Engineer: The target is a DUF4180 domain-containing protein from the Terrabacteria group.

Target sequence: MTTTLETIHDVPVLMCAAEGGRIARESDALDLIGDAGYQGAGWVVVPVERFDEAFFELRTRVAGDIVQKFVQYGVRLAVIGDISRHTEASSSLRDFVRECNRGRQTWFLTDLDELRDRLRG

Starting minibinder: SEDRAIREMLRELRKINPEAARIAERLVKLDKHAGMIVLGMWRGFLRHVESGEESPEEEMQRFFRALLRLAKRARKENR

Backbone model:
């Protein structure tokens, strides 16, 4: 299975495996949103390995389009992994990630321990 | 194609749970995005039934509840 339902601090979370198909467009987001809805999860957690380079290039609009679908359907997204090579190369991405992380809708976090810490509060 | 996948889903769902099928059909007609969400839910259902972790009846109840939640959200948005 490519997704697993987990509970973190009483929050149901749909965990995506690092291995699997690319998450590159709106239809990929809608599939995950549907799976989360089926399982009763309010969060979808995606390892950075599931995205290609275009996601981290804001000019492509891939990230914006995907995030917008999660917002539209009330499912929160956490992207887990080291994205420093992307944020070091792009101040606009760095700003985008910072703004996302200040909210409660979309998070870009280094690892699962950080996710667990955030979901506690 | 997504259209073919949705038609196949509805065909199978009608065999299993006609009430769920009627709700799914309404959501598919509502707009393309609602239809794609239902398809994602259906694919999740199929993966879980195939795994054998829970009975097909329990998985169908989970699917039905998810359909009802989506339908409630869609009705609220149409106000």
């Amino acid at each position: 299975m490519t997704t697993t339902l987990e509970t973190i601090h009483d929050v149901p979370v749909l965990m995506c495996a690092a291995e699997g198909g690319r998450i590159a467009r709106e239809s990929d987001a809608l599939d995950l949103i549907g799976d989360a809805g089926y399982q009763g999860a309010g969060w979808v957690v995606v390892p950075v390995e599931r995205f290609d380079e275009a996601f981290f290039e804001l000019r492509t609009r891939v990230a914006g389009d995907i995030v917008q679908k999660f917002v539209q359907y009330g499912v929160r997204l956490a992207v887990i992994g080291d994205i420093s090579r992307h944020t070091e190369a792009s101040s606009s991405l760095r700003d985008f990630v910072r703004e996302c992380n200040r909210g409660r809708q979309t998070w870009f976090l280094t690892d699962l321990d950080e996710l667990r810490d955030r979901l506690r509060g | 194609s997504e259209d073919r996948a949705i038609r196949e889903m509805l065909r199978e769902l009608r065999k299993i749970n006609p009430e769920a099928a009627r709700i799914a059909e309404r959501l598919v007609k509502l707009d393309k995005h609602a239809g794609m969400i239902v398809l994602g839910m259906w694919r999740g259902f199929l993966r879980h039934v195939e795994s054998g972790e829970e009975s097909p009846e329990e998985e169908m109840q989970r699917f039905f509840r998810a359909l009802l939640r989506l339908a409630k959200r869609a009705r609220k948005e149409n106000r």

Analyst: All structures and binding changes here are computed, not measured.

Engineer: The first trial is Met41His + Arg62Phe. Binder Met41 lies against target Gly34 and Tyr38, and binder Arg62 against that same tyrosine. Stronger binder, weaker, or no change?

Analyst: Predicted weaker, with no reliable placement on the target. Both flexible chains become rigid rings, which may fit poorly around Tyr38, but neither swap can be singled out.

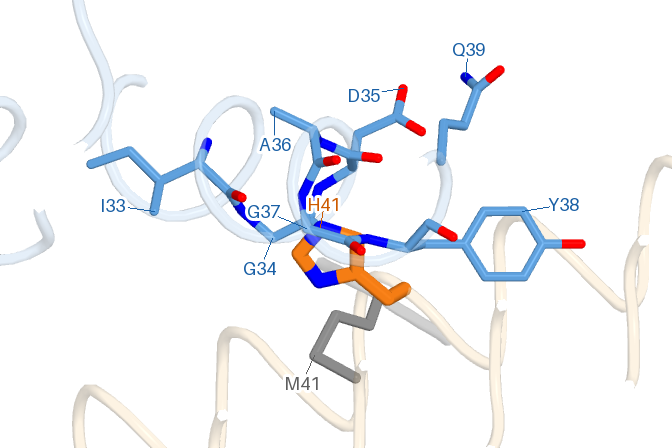
Met41His on the earlier pose near target Gly34 and Tyr38, with the old side chain gray, the new one orange and the target blue. The close-ups each come from a single predicted structure, whose polar contacts are dashed; the discussion ignores those that don't recur across predictions.

Engineer: Binder Glu2, in helix 1, grazes target Ser27. Would dropping Glu2Gly mean missing a better binder?

Analyst: No, predicted binding is about the same. Glycine makes no lasting contact, so that touch probably matters little. Elsewhere, binder Arg73 gains a hydrogen bond to the target's Gln72 backbone.

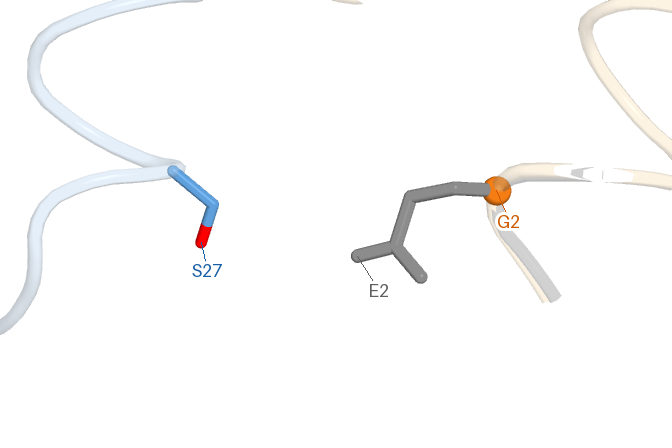
Glu2Gly beside target Ser27.

Engineer: Binder His33, in helix 3, rests on target Leu30, Lys69 and Tyr73 and hydrogen-bonds to the lysine. How does His33Asp rank against the starting design?

Analyst: The variant is predicted to bind far more strongly and becomes the template, the design that new swaps build on. Asp33 still touches Leu30 and Tyr73, forms a salt bridge with Lys69 and hydrogen-bonds to Tyr73. Binder Arg73 also bonds to the target's Gln72 backbone. A compact, negative side chain probably suits the positive lysine better than a mostly neutral histidine.

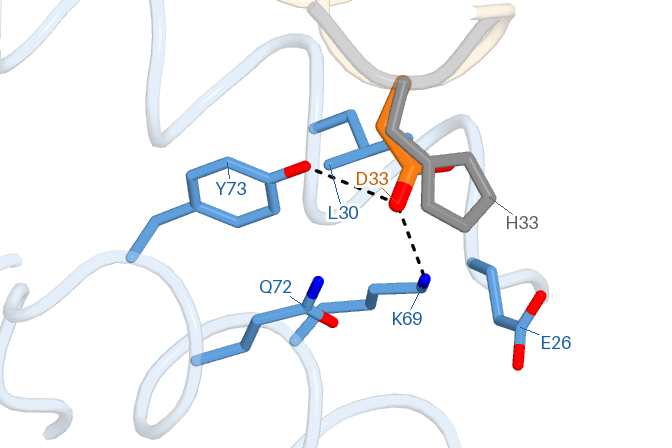
His33Asp among target Leu30, Lys69 and Tyr73.

Engineer: Binder Lys76, in helix 4, has no stable contact with the target. Does Lys76Arg improve or worsen binding?

Analyst: It worsens predicted binding. Arginine keeps the charge and makes no steady contact either, so the contacts don't explain the loss.

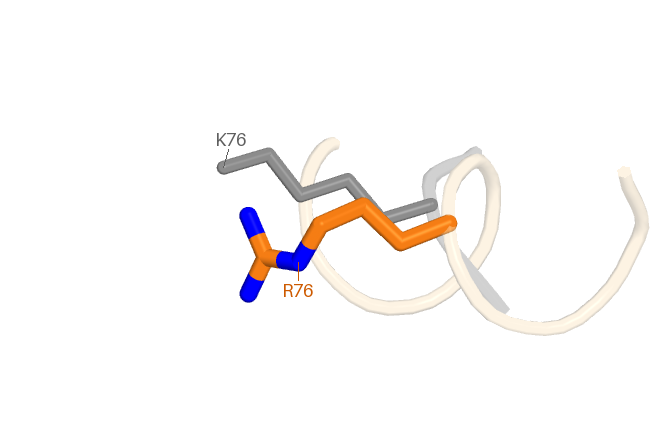
Lys76Arg, with no target residue close enough to draw.

Engineer: Binder Asp33 pairs with target Lys69, and binder Ala34 brushes target Tyr73. Is the template improved by Asp33Trp + Ala34Val?

Analyst: It appears not; predicted binding falls sharply. Trp33 lies against target Glu26, Leu30 and Lys69, without the salt bridge or the hydrogen bond to Tyr73. Val34 still only brushes that tyrosine, and binder His48 leaves target Met1. Losing the charge pair is a plausible cause, though valine may contribute.

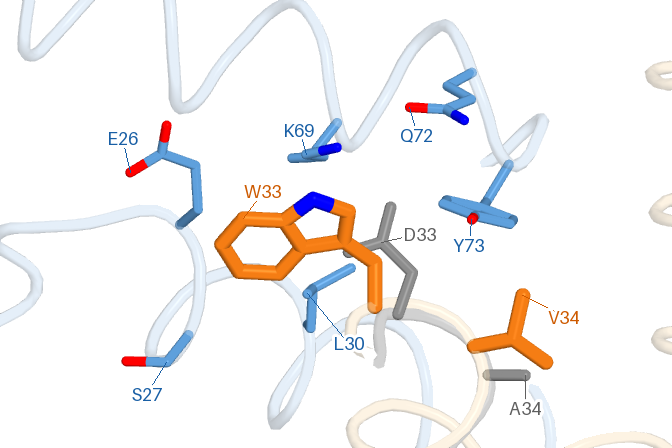
Asp33Trp + Ala34Val near target Glu26, Leu30, Lys69 and Tyr73.

Engineer: Asp33Tyr + Arg62Ile replaces the binder's partner for target Lys69 and an arginine resting on target Tyr38. Stronger, weaker, or unchanged?

Analyst: Much weaker in the prediction, with no dependable pose. Tyrosine cannot supply aspartate's charge, and branched isoleucine lacks arginine's reach. Either could be responsible.

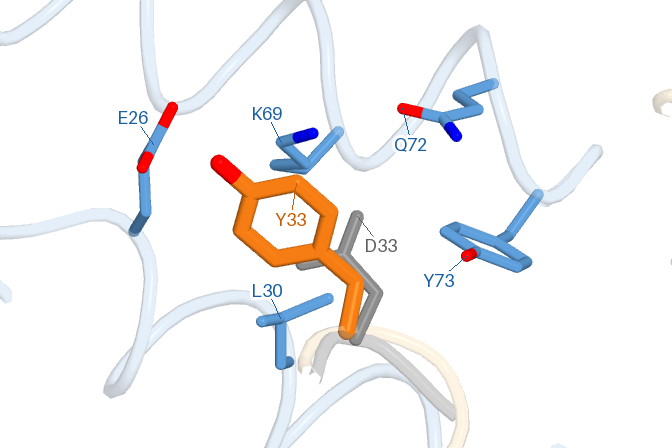
Asp33Tyr near target Leu30, Lys69 and Tyr73.

Engineer: Binder Ser51 skims target Met1, while binder Phe63, in helix 4, packs against target Tyr38. Would I miss a better binder by skipping Ser51Val + Phe63Ser?

Analyst: No, expected binding declines steeply, and the pose becomes uncertain. I suspect the lost aromatic ring, but this pair alone cannot show that.

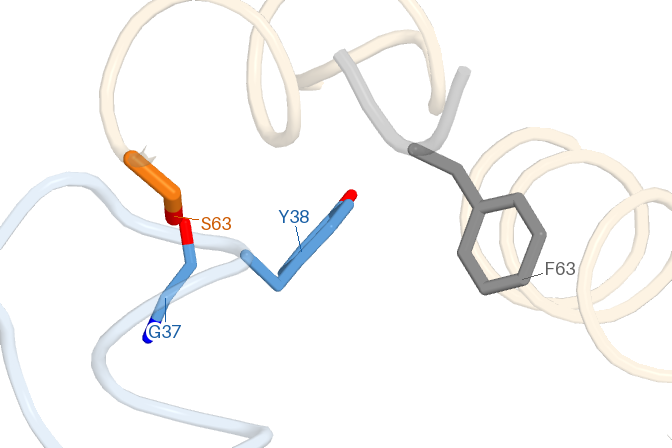
Phe63Ser overlaid on the earlier pose, by target Gly37 and Tyr38.

Engineer: Then take Phe63Ser alone, replacing that ring beside target Tyr38. Which ranks higher, variant or template?

Analyst: The template, by a wide predicted margin, and again the variant has no convincing pose. This swap is enough to do the damage. Small, polar serine probably leaves a gap against the tyrosine.

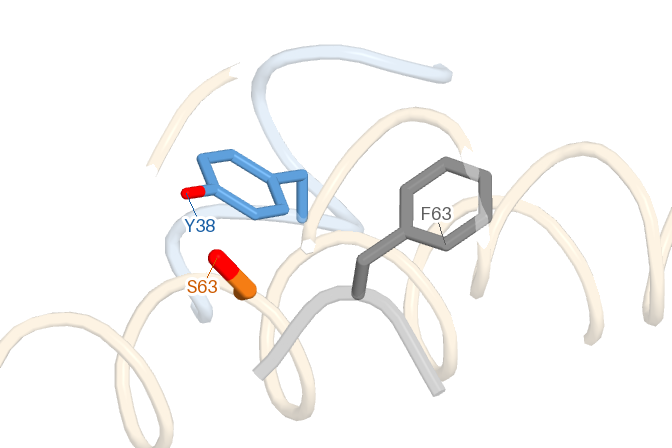
Phe63Ser on the earlier pose beside target Tyr38.

Engineer: Binder Arg47 forms a salt bridge with target Asp35. Binder Arg73 lies on target Tyr73 and bonds to the Gln72 backbone. Does Arg47Lys + Arg73Ala help or hurt?

Analyst: It hurts predicted binding badly. Lys47 hydrogen-bonds to target Thr3 instead of pairing with Asp35, Ala73 makes no lasting contact, and binder His48 loses target Met1. Keeping the charge at 47 does not preserve the bridge here, but the loss could come from either swap.

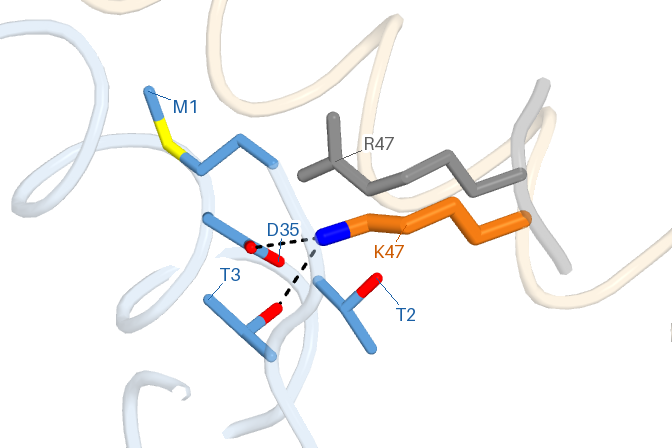
Arg47Lys near target Thr3 and Asp35.

Engineer: Binder Ile37 sits against target Leu30, Ile33 and Tyr73. Is the binder improved by Ile37Val?

Analyst: It appears so in the prediction, and this becomes the template. Valine touches the same hydrophobic residues with one carbon fewer. It may fit the patch more comfortably, though the unchanged contacts don't establish why.

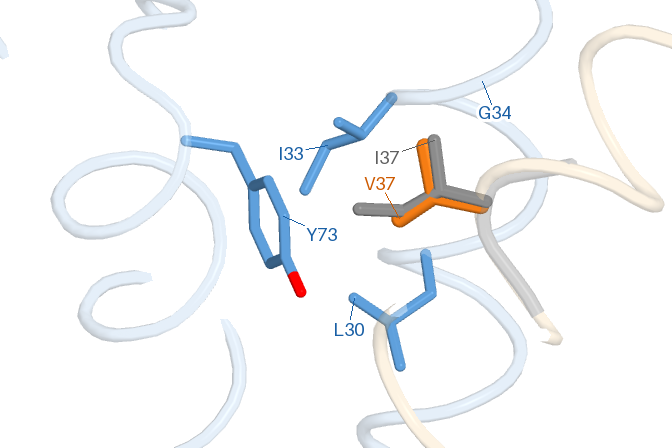
Ile37Val against target Leu30, Ile33 and Tyr73.

Engineer: Binder Gly44 is just within reach of target Asp35 and Tyr38, while binder Gln61 has no regular partner on the target. Where does Gly44Ala + Gln61Arg fall: stronger, weaker, or unchanged?

Analyst: Predicted stronger, and both swaps join the template. Ala44 packs against Asp35 and Tyr38, and binder Glu59 gains a backbone hydrogen bond with that tyrosine. Arg61 makes no steady contact. Alanine's methyl may fill a small gap and stabilize helix 3, but the credit belongs to the pair.

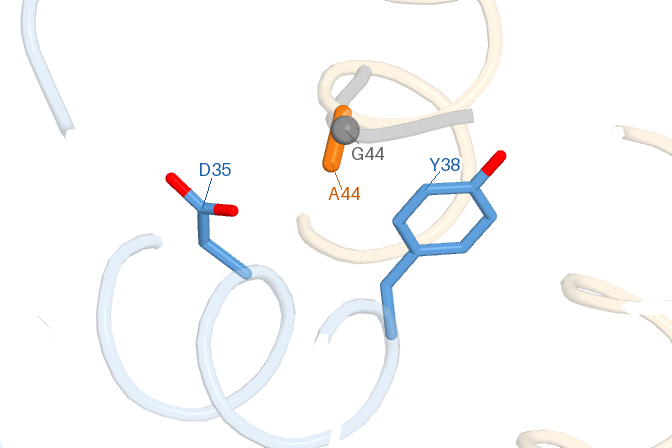
Gly44Ala beside target Asp35 and Tyr38.

Engineer: Binder His48 lies against target Tyr38 and Gln39. If I set His48Phe aside, do I lose a better binder?

Analyst: No, modelled binding is far worse, and no trustworthy pose emerges. Phenylalanine is larger and lacks histidine's ring nitrogens, so it may suit the polar glutamine poorly.

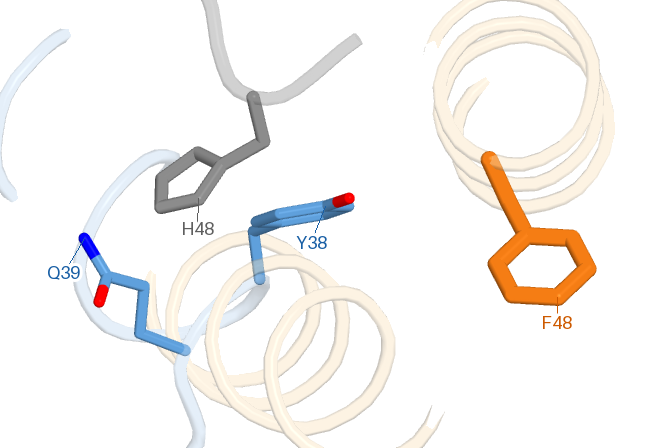
His48Phe placed on the earlier pose, by target Tyr38 and Gln39.

Engineer: Binder Arg7 makes no consistent target contact, and binder Met36 rests on target Leu30. How does Arg7Ala + Met36Leu rank against the template?

Analyst: They look equivalent in predicted binding, so the template stays. Ala7 has no steady contact either, while Leu36 keeps Leu30 and adds target Ser27. Either hydrophobic side chain seems able to cover this spot.

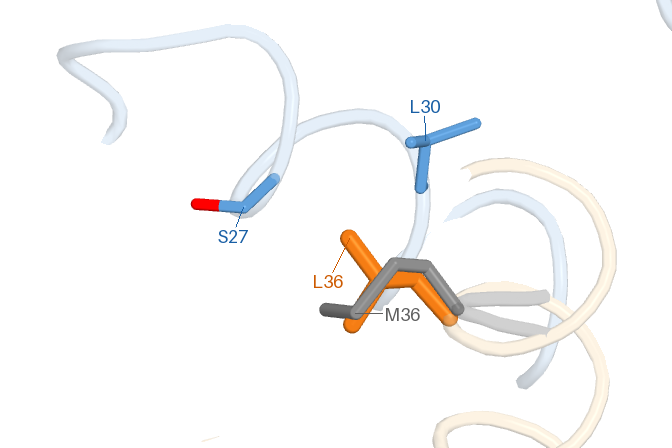
Met36Leu near target Ser27 and Leu30.

Engineer: Phe63Leu puts another hydrophobic residue where the binder's ring meets target Tyr38. Does that improve or worsen binding?

Analyst: It greatly worsens predicted binding and leaves the pose unresolved. Taken with serine, this suggests that hydrophobicity alone is insufficient and that the ring's size or flat shape matters.

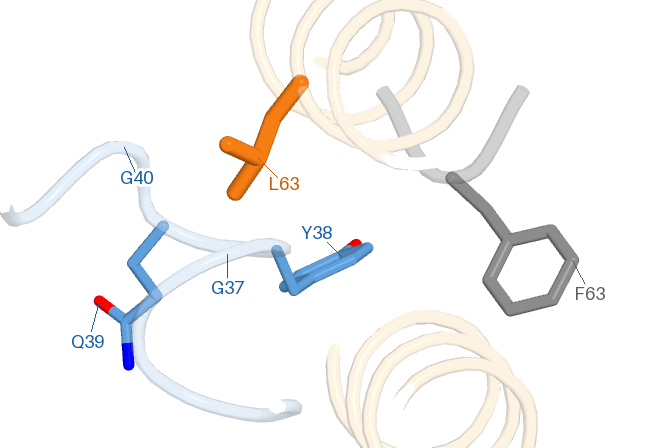
Phe63Leu on the earlier pose near target Gly37, Tyr38 and Gln39.

Engineer: In the current template, binder Ala34 has a backbone hydrogen bond with target Tyr73. Is Ala34Met an improvement?

Analyst: It appears not; predicted binding hardly changes. Met34 keeps the bond and packs against Tyr73, but binder Asp33 stops packing there. One contact may simply replace another, and the template keeps alanine.

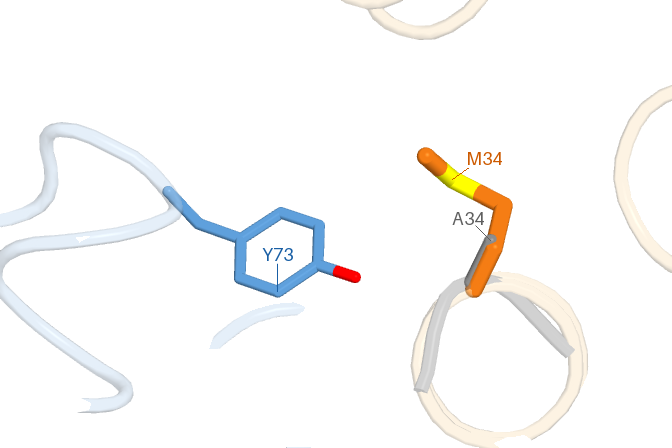
Ala34Met beside target Tyr73.

Engineer: Binder Phe45 and Phe63 both press against target Tyr38. Would you sort Phe45Tyr + Phe63Leu as stronger, weaker, or unchanged?

Analyst: Far weaker by prediction, with no settled pose. Phe63Leu does that alone, so the tyrosine fails to rescue it, and its own effect is hidden.

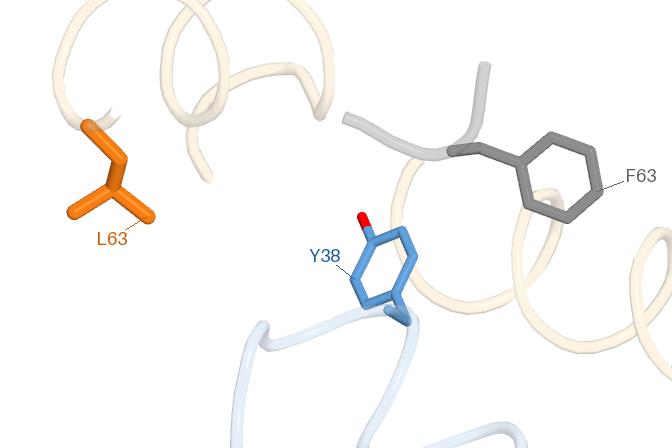
Phe63Leu overlaid on the earlier pose beside target Tyr38.

Engineer: What about Phe45Tyr alone, adding a hydroxyl to that binder ring next to target Tyr38? Would leaving it out cost me a better binder?

Analyst: No, predicted binding drops heavily, and the binder has no reliable placement. The hydroxyl may crowd a tight space or be buried without a hydrogen-bond partner.

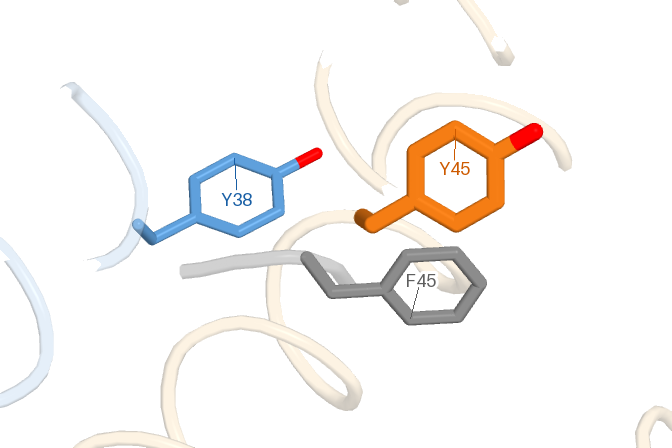
Phe45Tyr on the earlier pose next to target Tyr38.

Engineer: Binder Glu2 grazes target Ser27, and binder Glu77 has no lasting target contact. Which binds more strongly, Glu2Leu + Glu77Leu or the template?

Analyst: Neither; the predictions are about level. Leu2 has no steady contact, Leu77 settles against target Gln72 and Tyr73, and binder Met36 reaches target Ser27. However, binder Arg73 loses its bond to the Gln72 backbone. The gains and loss may cancel, and neither swap is kept.

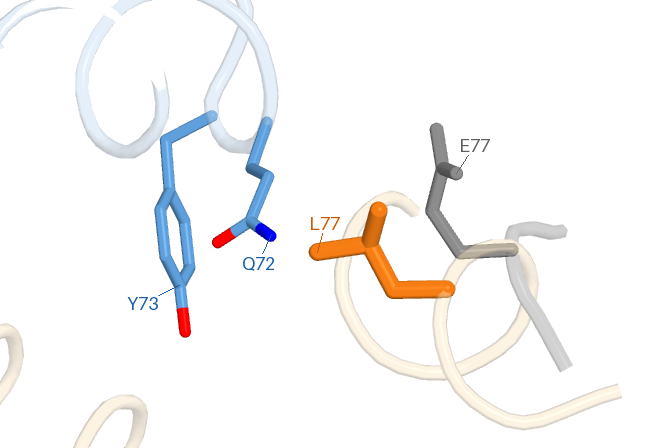
Glu77Leu near target Gln72 and Tyr73.

Engineer: Which design comes out best overall?

Analyst: The one carrying His33Asp + Ile37Val + Gly44Ala + Gln61Arg. It has a confidently modelled interface and is predicted to bind far better than the start.

Final sequence: SEDRAIREMLRELRKINPEAARIAERLVKLDKDAGMVVLGMWRAFLRHVESGEESPEEEMRRFFRALLRLAKRARKENR

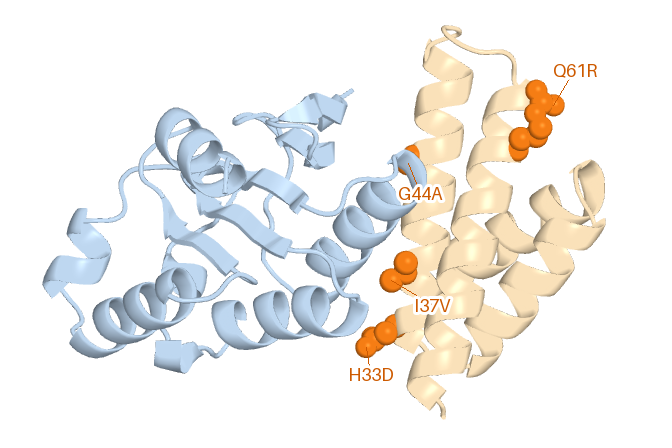
The final complex, with the target pale blue, the binder pale orange and side chains that differ from the start as orange spheres.

Engineer: So what does this target want from a binder?

Analyst: The predictions favor binder helices 3 and 4 fitting closely around target Tyr38. That means phenylalanine at binder positions 45 and 63 and histidine at 48, with Glu59 and Arg62 supplying hydrogen bonds. Alanine fits at 44, though its gain comes together with Arg61.

At the target's Leu30, Ile33 and Tyr73 patch, they favor a small hydrophobic valine at binder position 37, with aspartate at 33 to pair with target Lys69. The best design also sets binder Arg43 and Arg47 against target Asp31 and Asp35, Met41 against target Gly34, and Arg69 and Arg73 against the target backbone, though none is tested alone.

The predictions argue against serine or leucine at binder position 63, tyrosine at 45, phenylalanine at 48 and, for unclear reasons, arginine at 76. Bulky aromatics at 33 also fare badly, though only paired swaps show it. Extra hydrophobic contact at 34, 36 or 77 brings no predicted gain in these trials.